Interviewer: What is the target?

Designer: An Mvd1 C-terminal domain-containing protein from a Nitrososphaerota archaeon, possibly just one domain of it.

Interviewer: We start from these sequences, the second a 67-residue minibinder.

Target: MFAASAARSLVGGFSRLYAGEGDDSCYASRFADEKTMDLRMVIVPLPLRVRTEDAHREVETSPFFQARIRSAQKRCDEMEKAILGDDLQRVGELAEQDTLELHAITMTGADRLLLMTEDSIRIIRKVREMRADGLEAYFSMQTGPTVYINTSERHLERVINGVSRLGYRAYPSRVGGEARVTSEPTNGK

Starting binder: QLELLSITQRVESFERDGERYKAFTTEARFRDEDGNEIVLNDLDIAPENGSSPISPLNAFIAAPESR

Co-folded model of the target and the binder:
């Protein structure tokens, strides 16, 4: 089962995922180490309602599929440049654009899936409020409904407090270094 | 602090308008300090021709802060 999906997380730093050759190929290529940008991420978990494999069929059936593919490919290049330029605002804006694009195409597929929930939207609105108040706060989601908030070290605690006051759990994280094999066995998980 | 439990990926090829694509679905499962399970999901779709980057995963979360 484990092919290349963990490679981005295990490689550490900032990486791009490539669709390699062959049916099951996928690999990550690191383009910057974890210290290139002061990037912190707040994870705001929400209960999963729709399995991800169902979501990809919605993307295939969206009339906006081709536009999404082109936009996403261009955004990868722009994101890499923004990270290398240590431009958190641009990184945050690109992440928000990507999030909204993905959900736009899942909403317009054959089953018109709503992967965002009321809670997702409430958190996104709070992020916009915090940014209007001067905080470096930028939302991102994958399929959701969980929301991630990109921020910097200096604003991390205030971002956490902002979402915690709404009643949500918030977990700080950062870009990790390269994972290494250890000799110590883990508990059976 | 989140403990990584599993990472699962599926890759599925498909065709639209005479061109081929891959869909990558990723599930990462974690346990928090209270014992609750947290599931993070991702979907990436790219042309099958290999050299094009897929959109960045929200996995700028490399490792959790726990040690």
């Amino acid at each position: 089962m484990f092919a290349a999906s963990a490679a981005r997380s295990l490689v550490g730093g900032f990486s791009r995922l490539y669709a390699g050759e062959g049916d099951d190929s996928c690999y990550a290529s690191r383009f910057a180490d974890e210290k290139t940008m002061d990037l912190r991420m707040v994870i705001v978990p929400l209960p999963l309602r729709v399995r991800t494999e169902d979501a990809h069929r919605e993307v295939e059936t969206s009339p906006f599929f081709q536009a999404r593919i082109r936009s996403a490919q261009k955004r990868c290049d722009e994101m890499e440049k923004a990270i290398l330029g240590d431009d958190l605002q641009r990184v945050g804006e690109l992440a928000e654009q990507d999030t909204l694009e993905l959900h736009a195409i899942t909403m317009t597929g054959a089953d018109r899936l709503l992967l965002m929930t009321e809670d997702s939207i409430r958190i996104i609105r709070k992020v916009r409020e915090m940014r209007a108040d001067g905080l470096e706060a930028y939302f991102s989601m994958q399929t959701g409904p969980t929301v991630y908030i990109n921020t910097s070290e200096r604003h991390l605690e205030r971002v956490i407090n902002g979402v915690s006051r709404l009643g949500y759990r918030a977990y700080p994280s950062r870009v990790g270094g390269e994972a290494r094999v250890t000799s110590e066995p883990t508990n059976g998980k | 602090q989140l403990e990584l439990l599993s990472i699962t990926q599926r890759v599925e090829s498909f065709e639209r308008d005479g061109e081929r694509y891959k869909a990558f679905t990723t599930e990462a499962r974690f346990r928090d300090e209270d014992g609750n399970e947290i599931v993070l999901n991702d979907l990436d779709i790219a042309p099958e021709n290999g050299s094009s980057p897929i959109s960045p995963l929200n996995a700028f979360i490399a490792a959790p802060e726990s040690r």

Where is the site?

Designer: It spans target helices around His56, Phe65 and Ile69, strands bearing Ile43 and Tyr171, and a loop around Gly20. All structures and outcomes here are computed predictions, not measurements. Each design is compared with the reference, the best binder so far.

Interviewer: What does Ser52Asn + Asn58Phe do?

Designer: It is predicted to be harmless, with no clear gain, so the reference stays. Binder strand residue 52, previously without steady contact, now meets target Leu17 and Tyr18 and bonds backbone to backbone with Leu17. Helix residue 58 still only grazes target Arg8, while binder Gln9 loses a hydrogen bond.

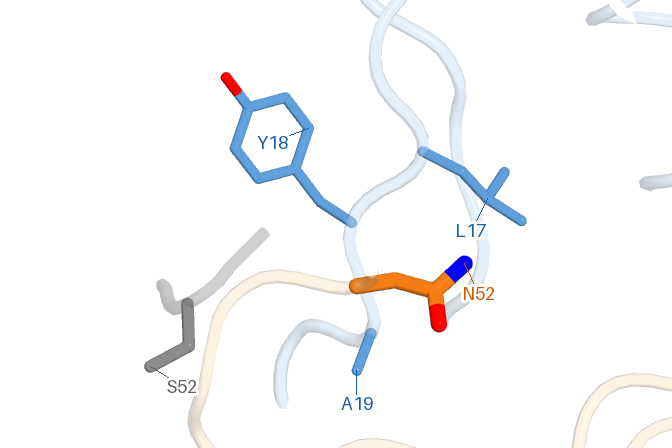
Ser52Asn near target Leu17, Tyr18 and Ala19, with the old side chain gray, the new one orange and target residues blue. Only one of the repeated predictions is pictured each time, with dashes for its possible hydrogen bonds; only those that persist from model to model count as bonds in the text.

Interviewer: And Asn41Gln + Ser66Ala?

Designer: That pair is predicted to be helpful and becomes the reference. On the binder's third strand, the longer glutamine keeps asparagine's contacts with target Leu48 and Thr52, adding Arg51 and a hydrogen bond to Thr52's backbone. Loop residue 66 has no steady contact either way. Extra reach may matter, though neither change is isolated.

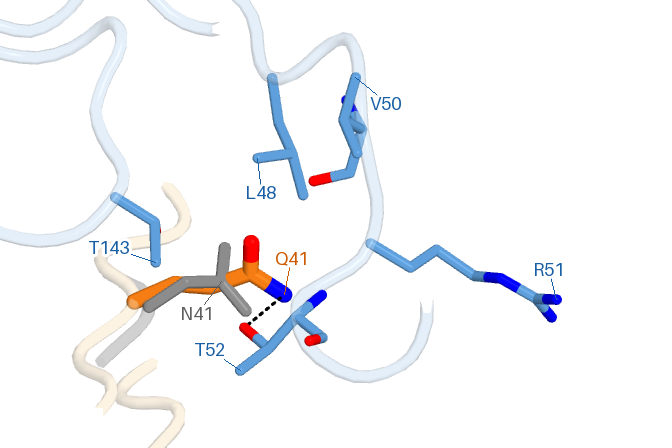
Asn41Gln beside target Leu48, Arg51 and Thr52.

Interviewer: How does Leu40Met + Pro47Ile fare?

Designer: It is predicted to be harmful. On that same strand, methionine meets target Ile43, Thr146 and Tyr148, as leucine does. Isoleucine keeps proline's contact with target Ile69 but loses Gln73, and the binder shifts. Proline's rigid ring may help shape the strand's end.

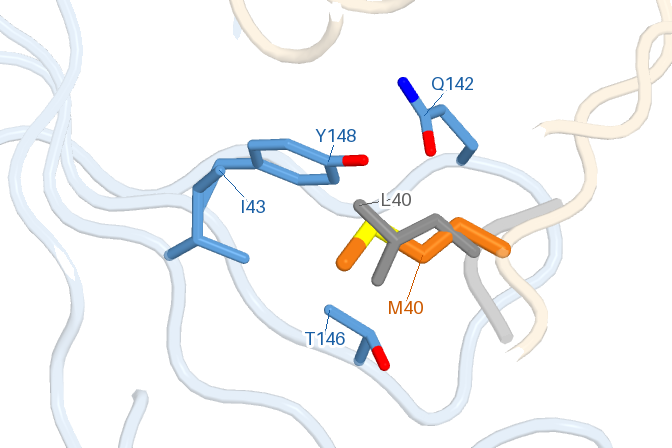
Leu40Met among target Ile43, Thr146 and Tyr148.

Interviewer: What about Leu2Lys + Ser51Ile + Phe60Glu?

Designer: Together they are predicted to be harmful. Binder residue 2 goes from resting on target Tyr171 to brushing it. Strand residue 51 gains target Cys76 but loses serine's hydrogen bond to Arg16. Helix residue 60 trades target Met41 for Ile43 and a hydrogen bond to Ser173. Placing charges against nonpolar surface may be costly.

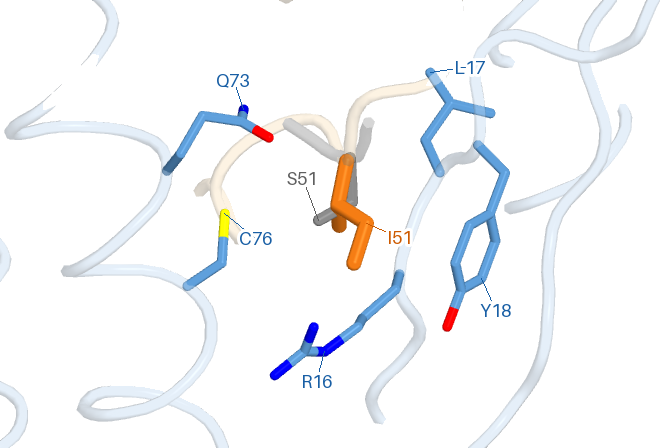
Ser51Ile near target Arg16, Tyr18 and Cys76.

Interviewer: Take Tyr21Leu + Gln41Leu + Ala59Met.

Designer: The prediction is harmful, with a shifted pose. Strand residue 21 keeps target Phe65 but loses Ile69 and tyrosine's hydrogen bond to Gln66. Binder Leu41 gives up the hydrogen bonds to target Thr52, though its backbone bonds to Thr143. Helix residue 59 remains peripheral. The lost polar groups may contribute.

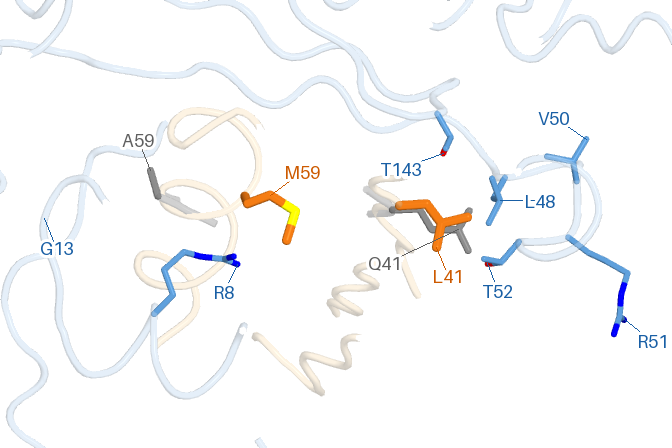
Gln41Leu and Ala59Met with target Arg8, Leu48, Thr52 and Thr143.

Interviewer: Where does Arg16His + Val39Pro land?

Designer: It is predicted to be helpful, and both changes carry forward. On the first strand, histidine keeps arginine's contact with target Phe65 and hydrogen bond to Glu60's backbone, loses the bond to Ser62, and settles against Glu60. Proline meets target Leu48 as valine does, perhaps stiffening the binder. Binder Glu27 now bonds to target Thr52 in place of binder Gln41.

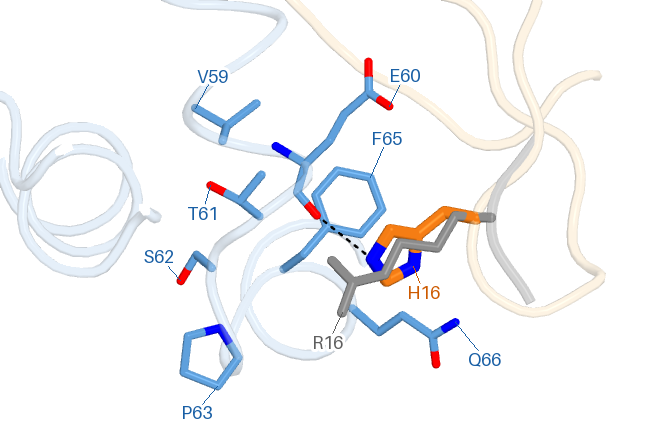
Arg16His beside target Glu60, Ser62 and Phe65.

Interviewer: And Leu4Phe + Val11Ile?

Designer: These first-strand changes are predicted to be harmful. Residue 4 loses its faint contact with the target's tail, and residue 11 keeps target Cys26 but loses Asp24. The binder moves, dropping its Glu27 bond to target Thr52, so the added bulk may fit poorly.

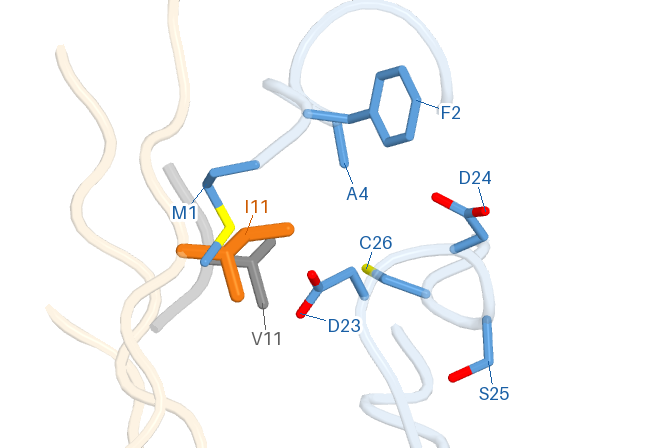
Val11Ile near target Asp24 and Cys26.

Interviewer: What comes of Phe14Arg + Gly50Leu?

Designer: A strongly harmful prediction. In the first strand, phenylalanine lies against target His56, Glu60 and Phe65; arginine retains only His56. Loop residue 50 swaps glycine's backbone bond with target Ala19 for contact with Gln73. The pose shifts, and binder Lys22 loses backbone partners in the target's Gly20 loop. Either change could be responsible.

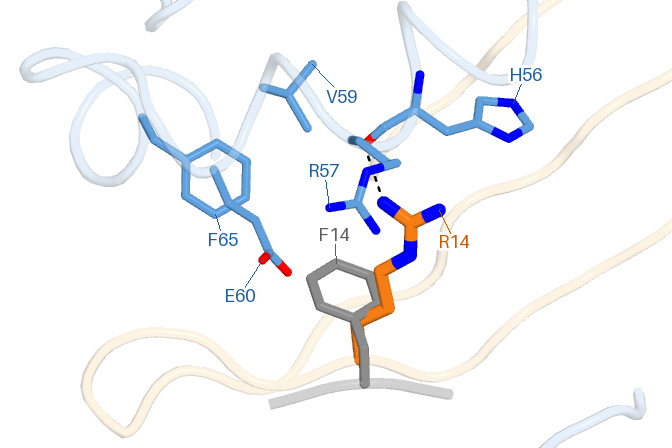
Phe14Arg near target His56, Glu60 and Phe65.

Interviewer: What about Leu4Asn alone?

Designer: It is predicted to be harmful. Leucine only skims the target's tail around Val181, and asparagine makes no steady contact. Binder Asp44 also loses a salt bridge to target Arg8. Since phenylalanine features in a weaker design too, leucine's particular shape may support the binder's fold.

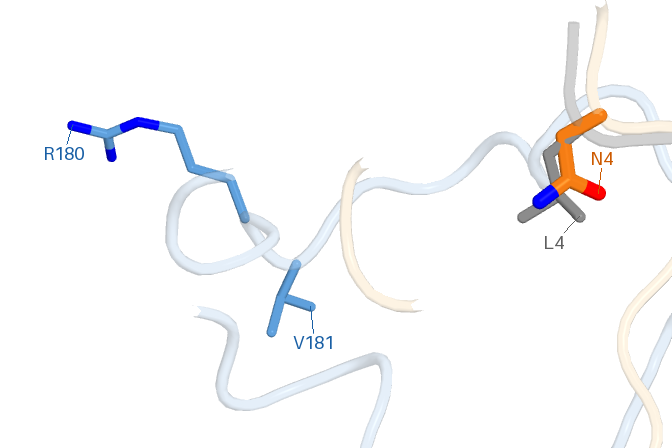
Leu4Asn near target Arg180 and Val181.

Interviewer: How about Leu2Trp + Glu12Arg + Thr26Ala?

Designer: That combination is predicted to be very harmful. Binder Trp2 adds target Ile43 to Tyr171, and strand residue 12, formerly marginal, gains a hydrogen bond to target His56 and a salt bridge to Glu60. Residue 26 loses a faint contact. But the pose shifts and binder Phe14 leaves target His56, so new contacts may come at the expense of established ones.

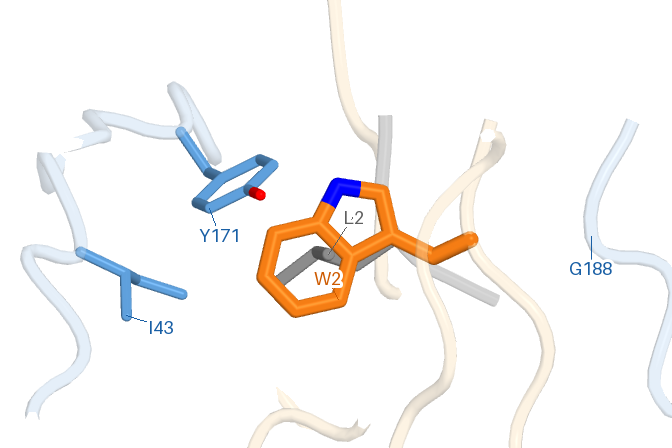
Leu2Trp beside target Ile43 and Tyr171.

Interviewer: What does Ile45Val do?

Designer: It is predicted to be harmful. Both side chains reach target Phe65 and Ile69 from the third strand, but valine is a carbon smaller and probably fills this nonpolar patch less well. Binder Gln41 and Leu43 also lose hydrogen bonds to target Thr143 and Gln142, respectively.

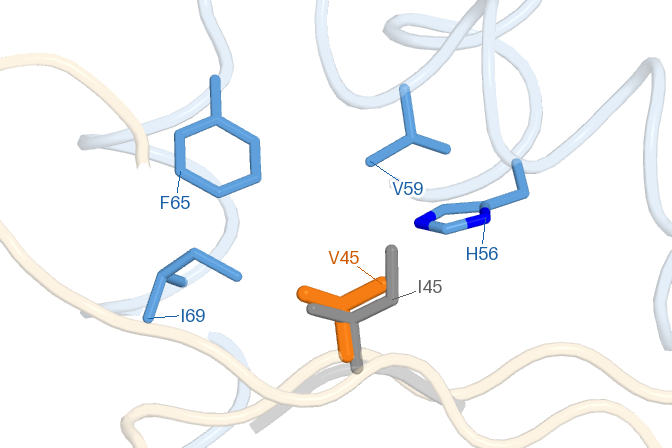
Ile45Val against target Val59, Phe65 and Ile69.

Interviewer: And Leu5His + Pro56Tyr?

Designer: The pair is predicted to be harmful. Strand residue 5 loses slight contact with the target's tail. In the binder's helix, tyrosine reaches target Leu39, Met41, Val91 and Asn150, where proline has only glancing contacts. That added packing leaves the outcome unexplained.

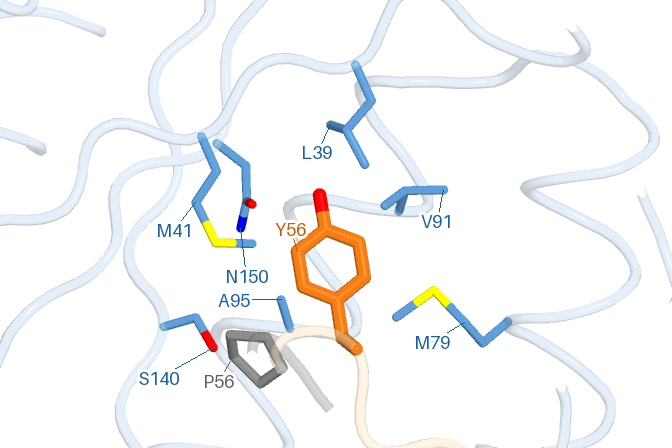
Pro56Tyr among target Leu39, Met41, Val91 and Asn150.

Interviewer: Consider Asp42Ser + Ala46Val + Pro53Met.

Designer: This is predicted to be helpful and becomes the reference. All are strand positions. Residue 42 sheds its charge while staying against target Gln142, valine gains target Ala19, and methionine keeps proline's contact with target Cys76. Binder Glu48 also stops crowding the like-charged target Asp23. Better packing and less repulsion are plausible reasons.

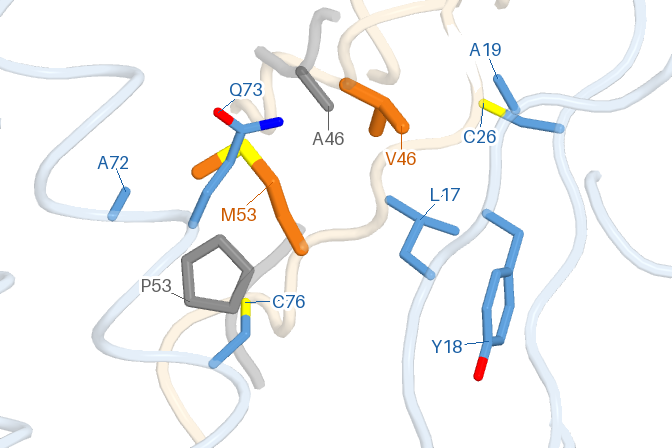
Pro53Met and Ala46Val near target Ala19, Gln73 and Cys76.

Interviewer: What about Leu2Ala + Met53Phe?

Designer: It is predicted to be harmless but no better, so it is not kept. Alanine loses target Tyr171, while phenylalanine trades target Cys76 for the nonpolar Phe31, Met79 and Ile83. A loss and a gain may cancel.

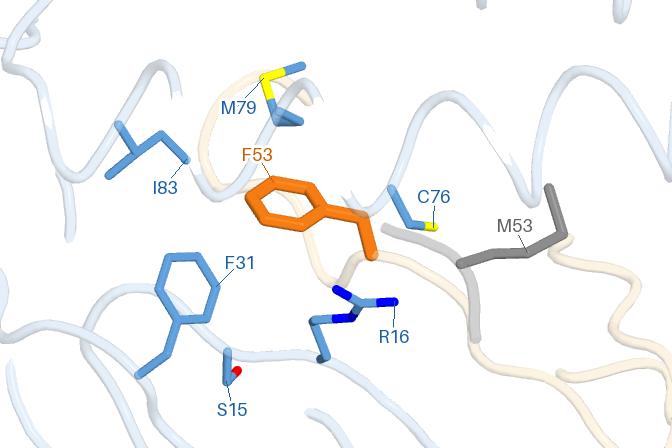
Met53Phe near target Phe31, Met79 and Ile83.

Interviewer: How does Phe14Val + Asp44Ile compare?

Designer: It is predicted to be harmful. Valine keeps target His56 and Glu60 but misses Phe65. Strand residue 44 goes from skirting target Gln142 to meeting Leu17. Both replacements for binder Phe14 lose that aromatic partner, suggesting the ring matters, although neither comes alone.

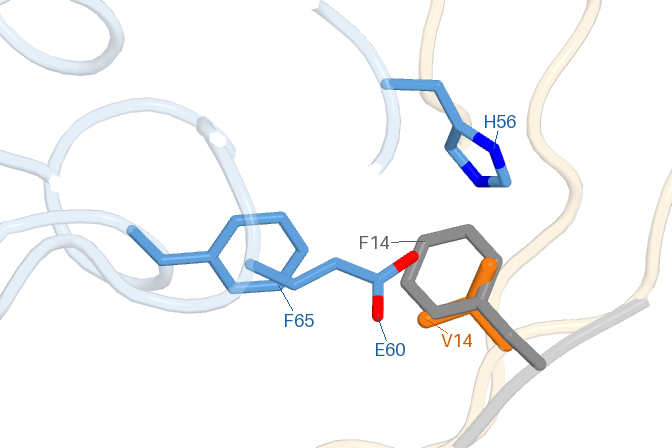
Phe14Val with target His56, Glu60 and Phe65.

Interviewer: And Asn58Asp?

Designer: That change is predicted to be helpful and carries forward. Neither residue steadily touches the target from this helix position, so the effect seems indirect. The pose shifts, bringing binder Pro56 against target Tyr148 while binder Leu40 trades Tyr148 for Thr146. Aspartate might stabilize the helix's start.

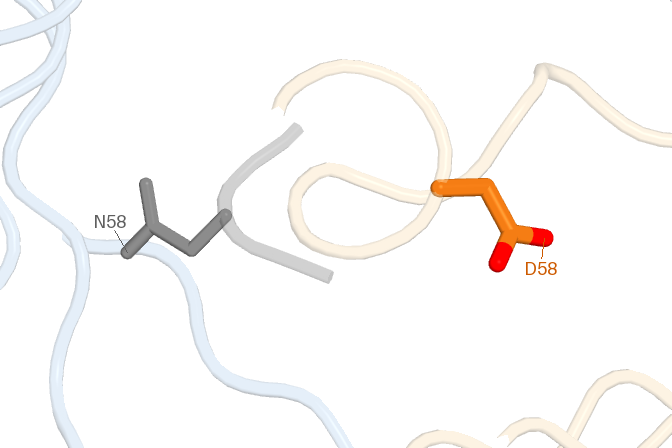
Asn58Asp, with no target residue close enough to draw.

Interviewer: What does Asn36Glu do?

Designer: The modelled effect is harmful. This third-strand position has no steady target contact before or after. Binder Asp44 loses its hydrogen bond to target Gln142, but the contacts do not show why.

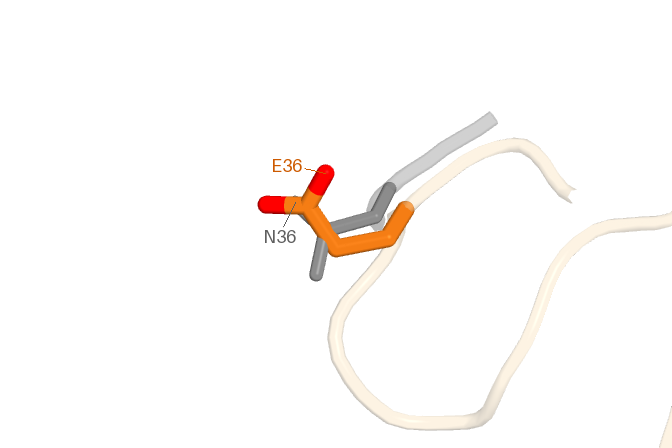
Asn36Glu, with no target residue near enough to show.

Interviewer: And Gly50Ala + Ser51Arg?

Designer: They are predicted to be severely harmful. Alanine loses glycine's backbone bond with target Ala19, and arginine replaces serine's hydrogen bond to target Arg16 with a nearby like charge. The pose shifts. Repulsion and a less flexible loop may both contribute.

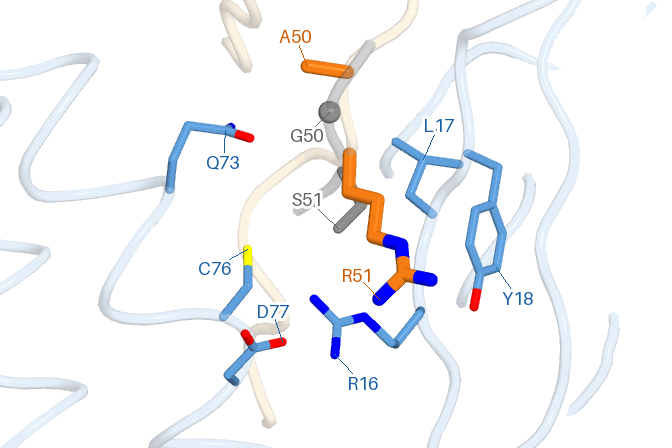
Ser51Arg and Gly50Ala near target Arg16, Tyr18 and Gln73.

Interviewer: Which design is best overall?

Designer: The one combining Arg16His + Val39Pro + Asn41Gln + Asp42Ser + Ala46Val + Pro53Met + Asn58Asp + Ser66Ala. It is predicted to be far better than the start, with a confidently modelled interface.

Final binder: QLELLSITQRVESFEHDGERYKAFTTEARFRDEDGNEIPLQSLDIVPENGSSMISPLDAFIAAPEAR

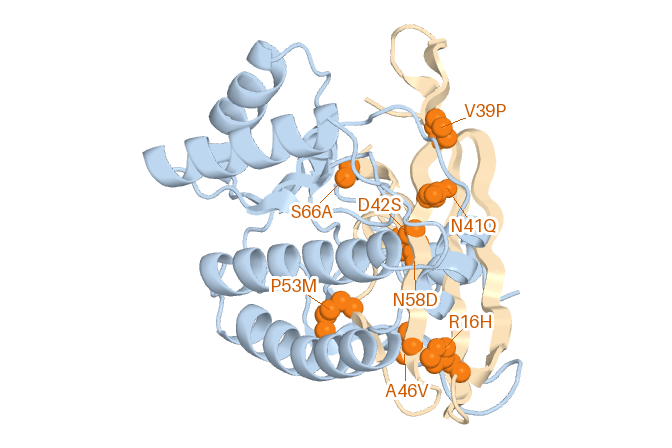
The final complex, with the target pale blue, the binder pale orange and side chains that differ from the start as orange spheres.

Interviewer: What does this target want from a binder?

Designer: The predictions favor generous nonpolar coverage of target Phe65 and Ile69, supplied by binder Phe14, Tyr21 and Ile45, with His16 and Pro47 alongside. Near target Leu48 and Thr52, they favor binder Pro39 and the long, polar Gln41. Binder Gly50 and Ser51 suit backbone pairing with target Ala19 and hydrogen bonding to Arg16, while position 53 accommodates methionine or phenylalanine. Some of these preferences are tentative because the changes come in groups.

At the edges of the interface or away from it, the predictions favor binder Leu4, Asn36 and Asp58. They argue against shrinking binder residues 14 or 45, enlarging residue 50, placing positive charge beside target Arg16, or adding bulk merely to gain contacts.